A nanobody against a bacterial cadherin-like domain

The target was a cadherin-like domain-containing protein from Cognatazoarcus halotolerans, and the sequence used may represent a single domain of it.

Target sequence: ISYTPVNDAPVLDSASLTLSEGQTVTLSDANFGVSDPDNSSFTYTVSSVSGGYFQLSSAVGTPITSFTSADLTGGLVQFVDDGNEVAPSFDVTANDGSADSNTLSATISYTPVNDA

The site combined strand residues, including G52, Y53, V80 and D81, with loops around G22, V49, V60 to T65 and D82 to N84. The binder was a 118-residue nanobody, numbered sequentially along its chain.

Starting design: QVQLVEYGGGSVQAGGYLRLSCVASGSISDILLTGWYRQAPGKERELVASILSNGKTHYADSVKGRFTISRDNAKNTVYLQMNSLKPEDTAVYYCAAILRSDPAPLYWGQGTQVTVSS

Predicted complex (target, then binder):
């Protein structure tokens, strides 16, 4: 008997990043809220990235556009802010190995550094 | 949209010094980061030092205290001052940039050879 289980596409409920101007921050799975009844591990793709870039801590200086749940839980994913007074921005989509989620624009909580 | 050209490579004895220059042209206001990378034979290209548009710098542990990255905005040039050179510093040195408008790829120069003999 051939059986193909129904795989519901993941739903990306939230995406967030909190940082100060010029900060390099480490992301975790807490930055992305994903609902998927069939899967617990995802590949994230970022797009429309502005005001900074993503990297792995194992390859500082090499920008990336995708990373996995394992990269996040391992503390490997970093965002490097460009130090501009304008907050960074990015969109993100999660993939469960079969289907893409909706795309979210991340909610950014940004503290400019003007204390001089 | 950005072009990077490296200058200042050469051969020196261990304990010597060199200064590399990376001259940028084109859409230079779009540069978010300029970095110096190096690749020794048979090894992966690695970051040596970088400078963000806001002036914040980063150094690989292997060069801290010996190398200094700096920028002259009037000349659109990023320098790498390399002091106390060791044979292990022998590599092709590349300048590269991350652009604000397209930060996914690095935009590379052609590279300049640095050879440090014992």
């Amino acid at each position: 008997i051939s059986y193909t289980p129904v795989n519901d596409a993941p739903v990306l409920d939230s995406a967030s990043l909190t940082l100060s101007e010029g900060q390099t921050v480490t992301l975790s799975d807490a930055n992305f809220g994903v609902s998927d009844p069939d899967n617990s591990s995802f590949t994230y793709t970022v797009s429309s990235v502005s005001g900074g870039y993503f990297q792995l801590s194992s390859a500082v200086g090499t920008p990336i556009t995708s990373f996995t749940s394992a990269d996040l839980t391992g503390g490997l994913v970093q965002f490097v802010d460009d130090g501009n007074e304008v907050a960074p921005s990015f969109d993100v989509t999660a993939n469960d190995g079969s289907a893409d989620s909706n795309t979210l624009s991340a909610t950014i909580s940004y503290t400019p550094v003007n204390d001089a | 949209q950005v072009q990077l050209v490296e200058y200042g490579g050469g051969s020196v004895q261990a304990g010597g010094y060199l200064r590399l220059s990376c001259v940028a042209s084109g859409s230079i206001s779009d540069i978010l980061l300029t970095g110096w990378y190096r690749q020794a034979p048979g090894k992966e290209r690695e970051l040596v030092a970088s400078i963000l548009s806001n002036g914040k710098t980063h150094y690989a542990d292997s060069v801290k205290g010996r190398f200094t990255i700096s920028r002259d905005n009037a000349k659109n040039t990023v320098y790498l001052q390399m002091n106390s050179l060791k044979p292990e510093d022998t590599a092709v040195y590349y300048c590269a940039a991350i652009l604000r408008s397209d930060p996914a790829p690095l935009y590379w120069g052609q590279g300049t050879q640095v050879t440090v003999s014992s």

All structures were predicted, and each mutation's effect was inferred from the modelled interface rather than measured.

In the starting model, CDR1 and CDR3 met around target Y53, CDR2 lay against target G22 and the V80 to G83 stretch, and framework residues Y37 and L47 rested on target G61 and V60, respectively. Each variant was made from the running best and compared with it. Mutations always refer to the binder.

The first variant, L52F in CDR2, was a poorer predicted binder. The leucine had packed against target V80, and with phenylalanine the complex could not be modelled with confidence. The larger, flatter ring may have fitted poorly in this setting.

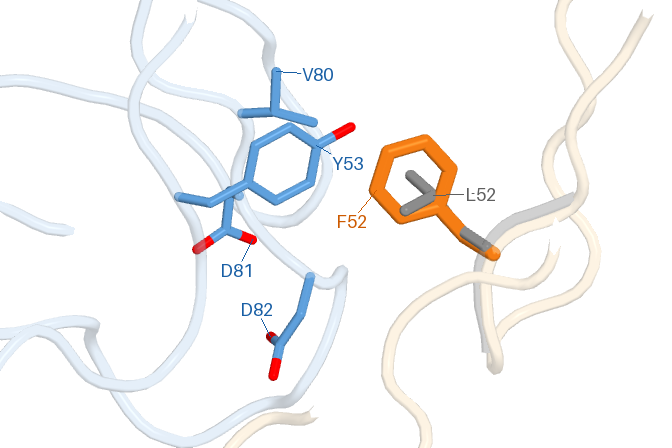
L52F, overlaid on the earlier pose near target Y53, V80, D81 and D82, with the old side chain gray, the new one orange and target residues blue. In every panel, a dashed line is a polar contact in that particular model; the text counts only contacts that most of the models share.

With P105T in CDR3, predicted binding was stronger, and this became the running best. Proline and threonine both only grazed target P63, so the contacts did not explain the gain. Releasing proline's backbone constraint may have helped the loop settle.

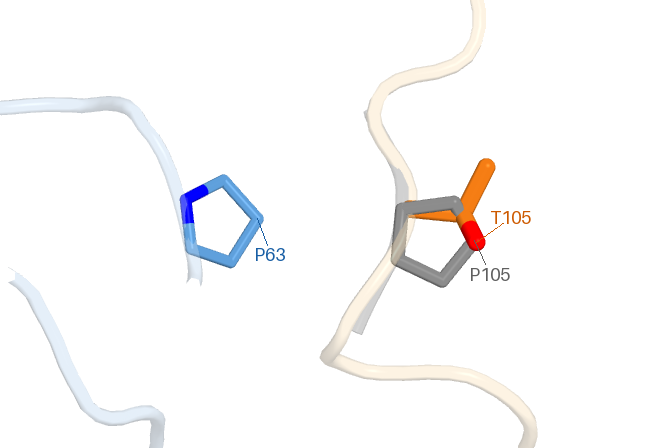
P105T beside target P63.

Combining L33F in CDR1 with H58I in CDR2 reduced predicted binding sharply. L33 had leaned on target Y53, while H58 only brushed target V60. No reliable pose emerged, and the pair alone could not show which mutation was responsible.

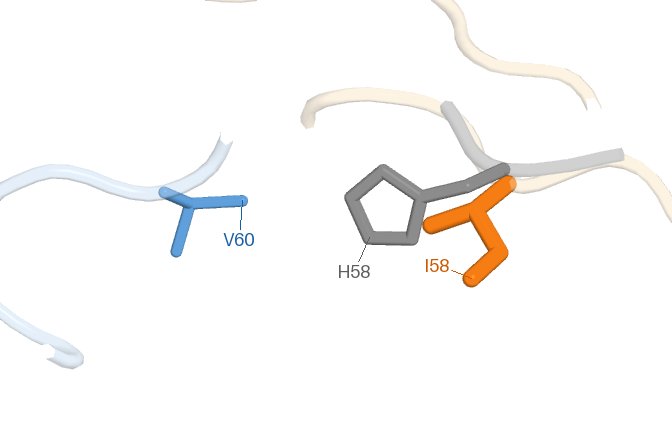
H58I, overlaid on the earlier pose, beside target V60.

R100F with L106Y, both in CDR3, gave a much poorer predicted binder with no dependable placement. R100 had formed a salt bridge with target D82, and L106 had rested on target P63. Phenylalanine cannot pair with a carboxylate and tyrosine needs more room than leucine, so either could have contributed.

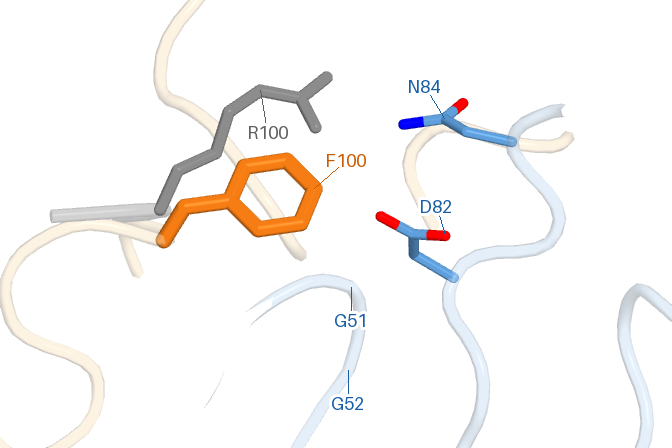
R100F near target G51, G52, D82 and N84.

For N54S in CDR2 together with P103T in CDR3, the predicted effect was strongly negative. N54 had sat against target G83 and P103 against target V49. The variant's pose was uncertain, with two separate parts of the interface altered at once.

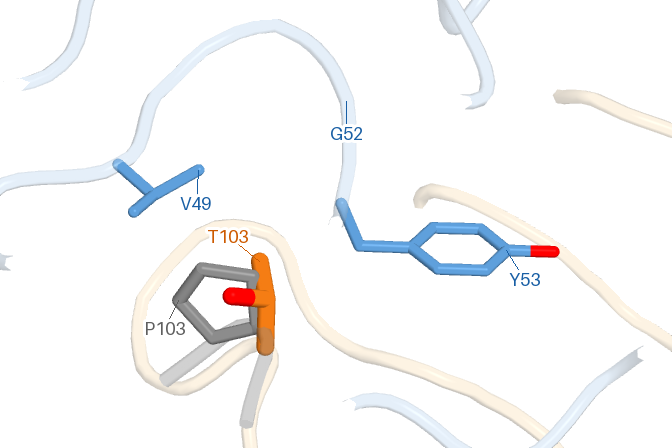
P103T near target V49, G52 and Y53.

P103L by itself underperformed badly in silico, again without a trustworthy pose. Leucine is hydrophobic enough to suit target V49, which suggested that proline supplied something more, perhaps its compact shape or its hold on the CDR3 backbone.

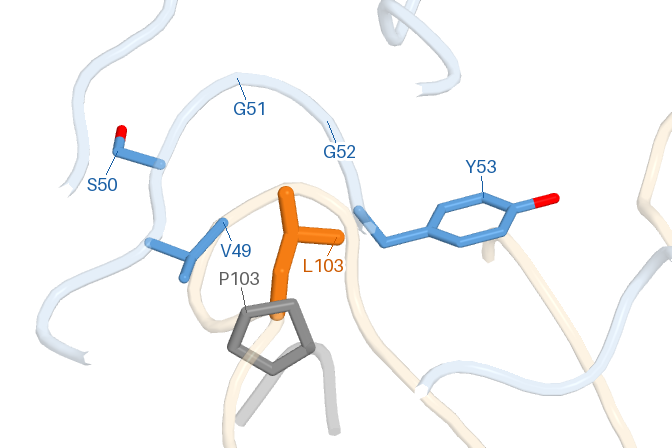
P103L near target V49 to Y53.

Next door, A104L made predicted binding far weaker. Alanine had made only glancing contact with target P63 and T65, and the leucine variant could not be placed confidently. A light contact evidently did not guarantee room for a larger side chain.

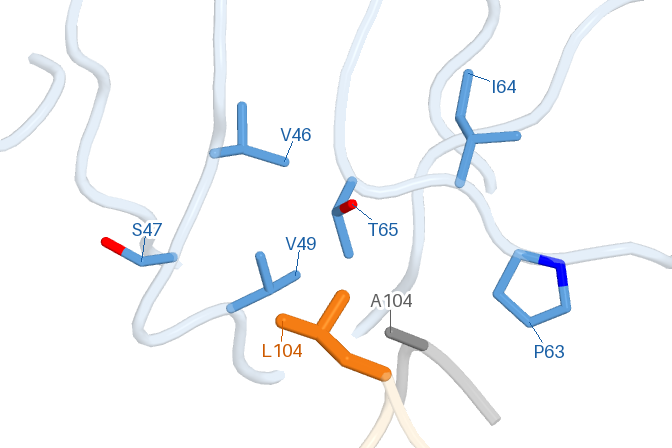
A104L near target V49, P63, I64 and T65.

L33F alone was a far poorer predicted binder. The leucine's packing on target Y53 gave way to an unreliable model, perhaps because a rigid ring could not fit against the tyrosine. This mutation was enough to account for the earlier result with H58I, whose own effect remained unknown.

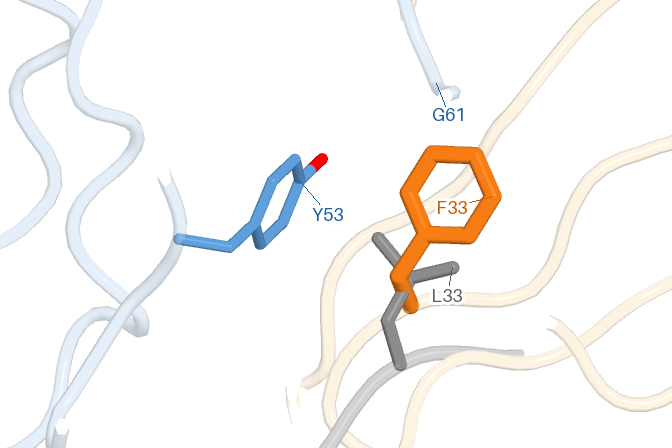
L33F beside target Y53 and G61.

A104G improved predicted binding and joined P105T in the running best. Glycine skimmed target P63 and T65 much as alanine had. Taken with the leucine result, this suggested that the position favored minimal bulk or a freer backbone.

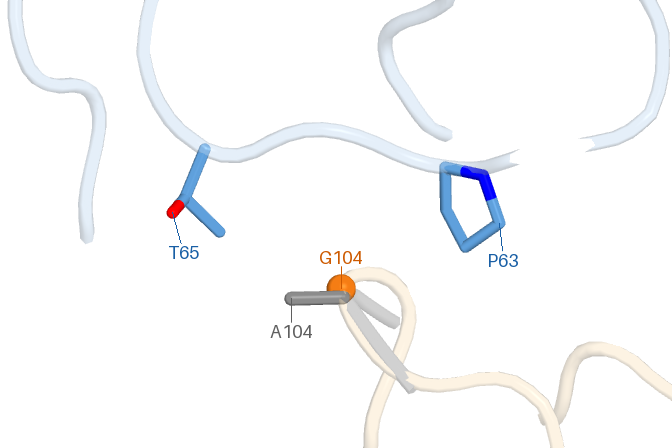
A104G beside target P63 and T65.

L32M in CDR1, paired with H58D in CDR2, outperformed the running best in silico, and both were carried forward. Methionine kept the leucine's packing against target G52, Y53 and D82, while aspartate lay more loosely against target V60 than histidine had. A flexible methionine may have followed this surface better, but neither mutation was tested alone.

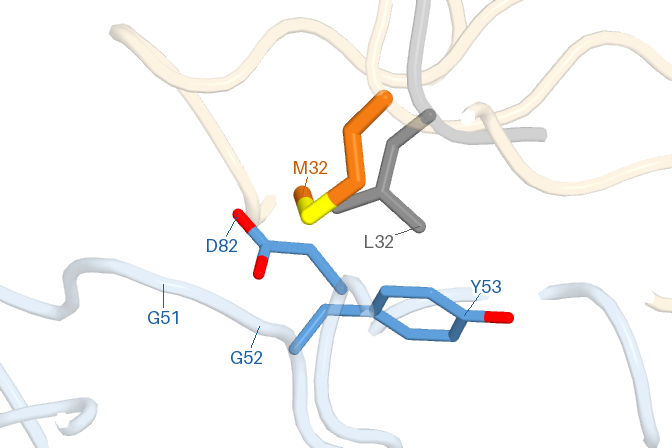
L32M among target G51, G52, Y53 and D82.

The predicted effect of G104S was negative. Serine made the same faint contacts with target P63 and T65, so its hydroxyl brought no evident new interaction. As with alanine and leucine, having a side chain here seemed to be a disadvantage.

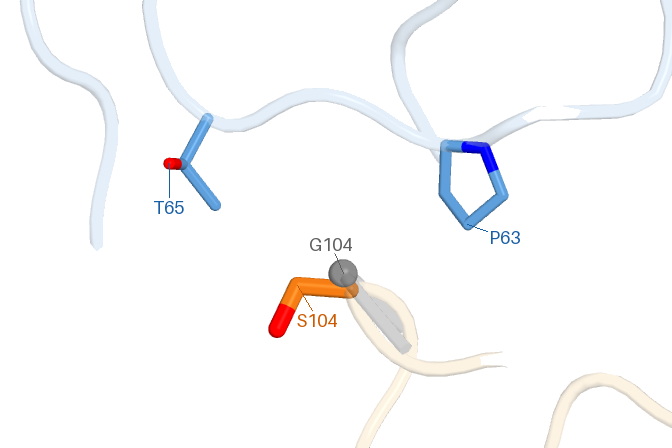
G104S beside target P63 and T65.

With S53T in CDR2 and I98L in CDR3, predicted binding was greatly reduced. Binder S53 had by now only a marginal contact with target D82, and threonine made no consistent contact with the target. Leucine at 98 still packed on target Y53 and P63. These small differences did not explain so large a drop, although both mutations changed branching next to the backbone, which can alter a loop's shape.

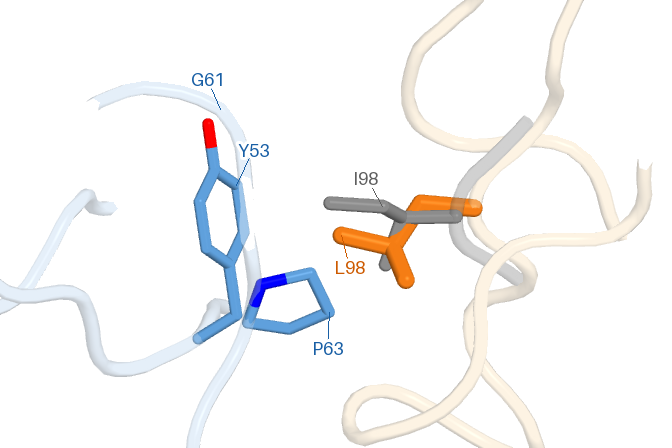
I98L near target Y53, G61 and P63.

P103T, now on its own, was a much poorer predicted binder. The proline's contact with target V49 was gone from view, as no credible pose remained. Both a small polar residue and a larger hydrophobic one had now fared badly here, pointing to proline's geometry. The earlier drop with N54S therefore needed no contribution from the serine.

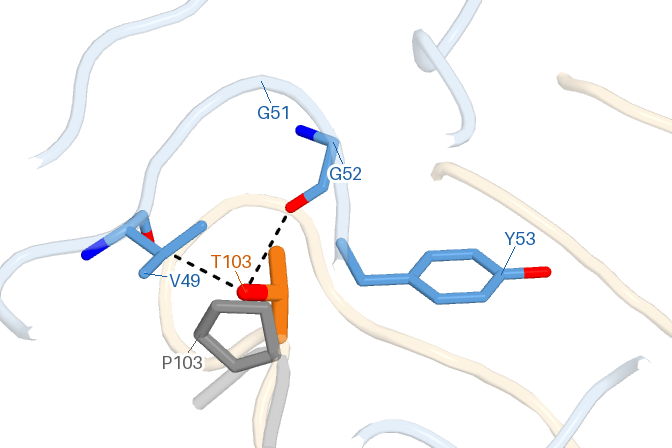
P103T near target V49, G51, G52 and Y53.

L33M with N54S gave stronger predicted binding and became the running best. Methionine still lay against target Y53, and serine against target G83. An unbranched, flexible chain may fit beside the tyrosine where phenylalanine did not, and a small serine may suit the exposed backbone of a glycine. The gain belonged to the pair and could not be divided.

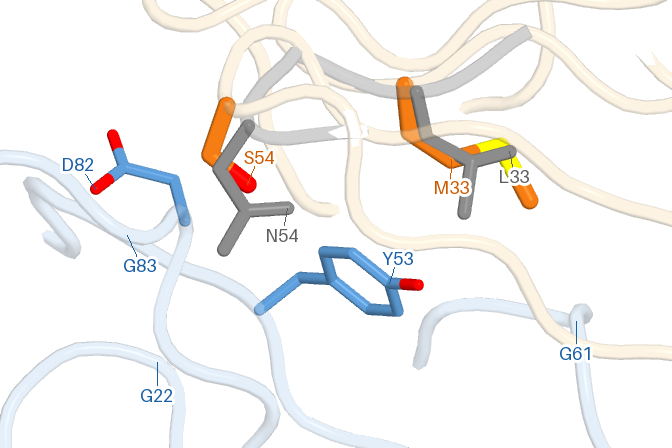
N54S and L33M with target G22, Y53, G61, D82 and G83.

When L52F was tried on this background, predicted binding was essentially unchanged. Phenylalanine kept the leucine's contacts with target V80 and D82 and also reached target Y53. Binder S54 and K56 gained hydrogen bonds to the backbone of target D82 and D81, respectively, and K56 packed against target G22. In exchange, binder M32 and M33 lost their packing on target Y53, and R100 lost its salt bridge. Gains and losses apparently cancelled, and leucine stayed. The contrast with the first variant suggested that tolerance for the ring depended on the surrounding sequence.

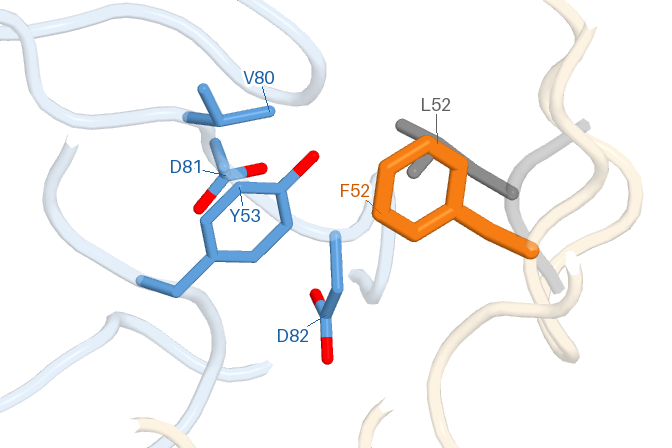
L52F near target Y53, V80, D81 and D82.

M32R weakened predicted binding severely. Methionine had nestled against target G52, Y53 and D82, and the arginine variant had no convincing pose. Although an acidic residue was close by, this position appeared to need nonpolar packing more than a bulky charged group.

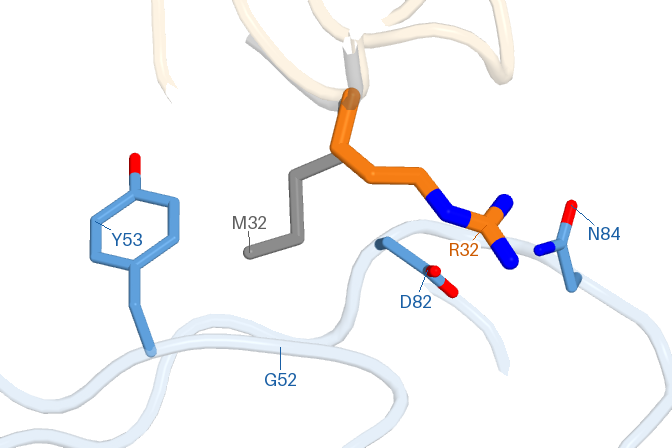
M32R, overlaid on the earlier pose, near target G52, Y53, D82 and N84.

R100K with P103R underperformed by a wide margin in silico. Lysine kept the positive charge but lost the salt bridge to target D82 and found no stable partner. Arginine at 103 hydrogen-bonded to the backbone of target V49 and G52 and packed on target V49 and S50. Elsewhere, binder S54 gained a hydrogen bond to the target D82 backbone, while L52 came away from target V80. The new bonds apparently did not offset the losses, although the two mutations could not be separated.

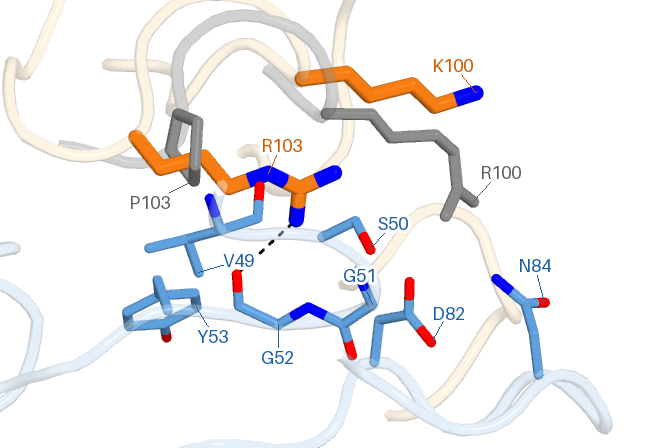
P103R and R100K with target V49 to Y53, D82 and N84.

The best design overall carried L32M, L33M, N54S, H58D, A104G and P105T. It was a far better predicted binder than the starting design, and its interface was modelled with confidence.

Final design: QVQLVEYGGGSVQAGGYLRLSCVASGSISDIMMTGWYRQAPGKERELVASILSSGKTDYADSVKGRFTISRDNAKNTVYLQMNSLKPEDTAVYYCAAILRSDPGTLYWGQGTQVTVSS

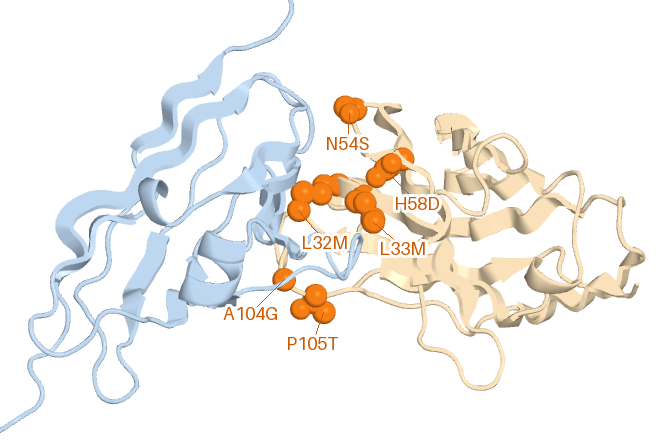
The whole final complex, with the target pale blue, the binder pale orange and side chains that differ from the start as orange spheres.

For this target, the predictions favored aliphatic or methionine side chains around target Y53, supplied by binder M32, M33 and I98. They favored proline at 103 against target V49, glycine at 104, and threonine over proline at 105. The best design also kept R100 paired with target D82 and L106 on target P63, although neither was changed alone. Leucine at 52 sufficed against target V80, and serine at 54 sat against target G83. The untested Y37 and K56 hydrogen-bonded to the backbone of target G61 and G22, respectively, while L47 covered target V60 and G61.

The predictions argued against arginine at 32, phenylalanine at 33, replacing P103, adding bulk at 104, and combining S53T with I98L. Overall, they favored preserving the existing contacts while making modest changes in side-chain shape and loop flexibility.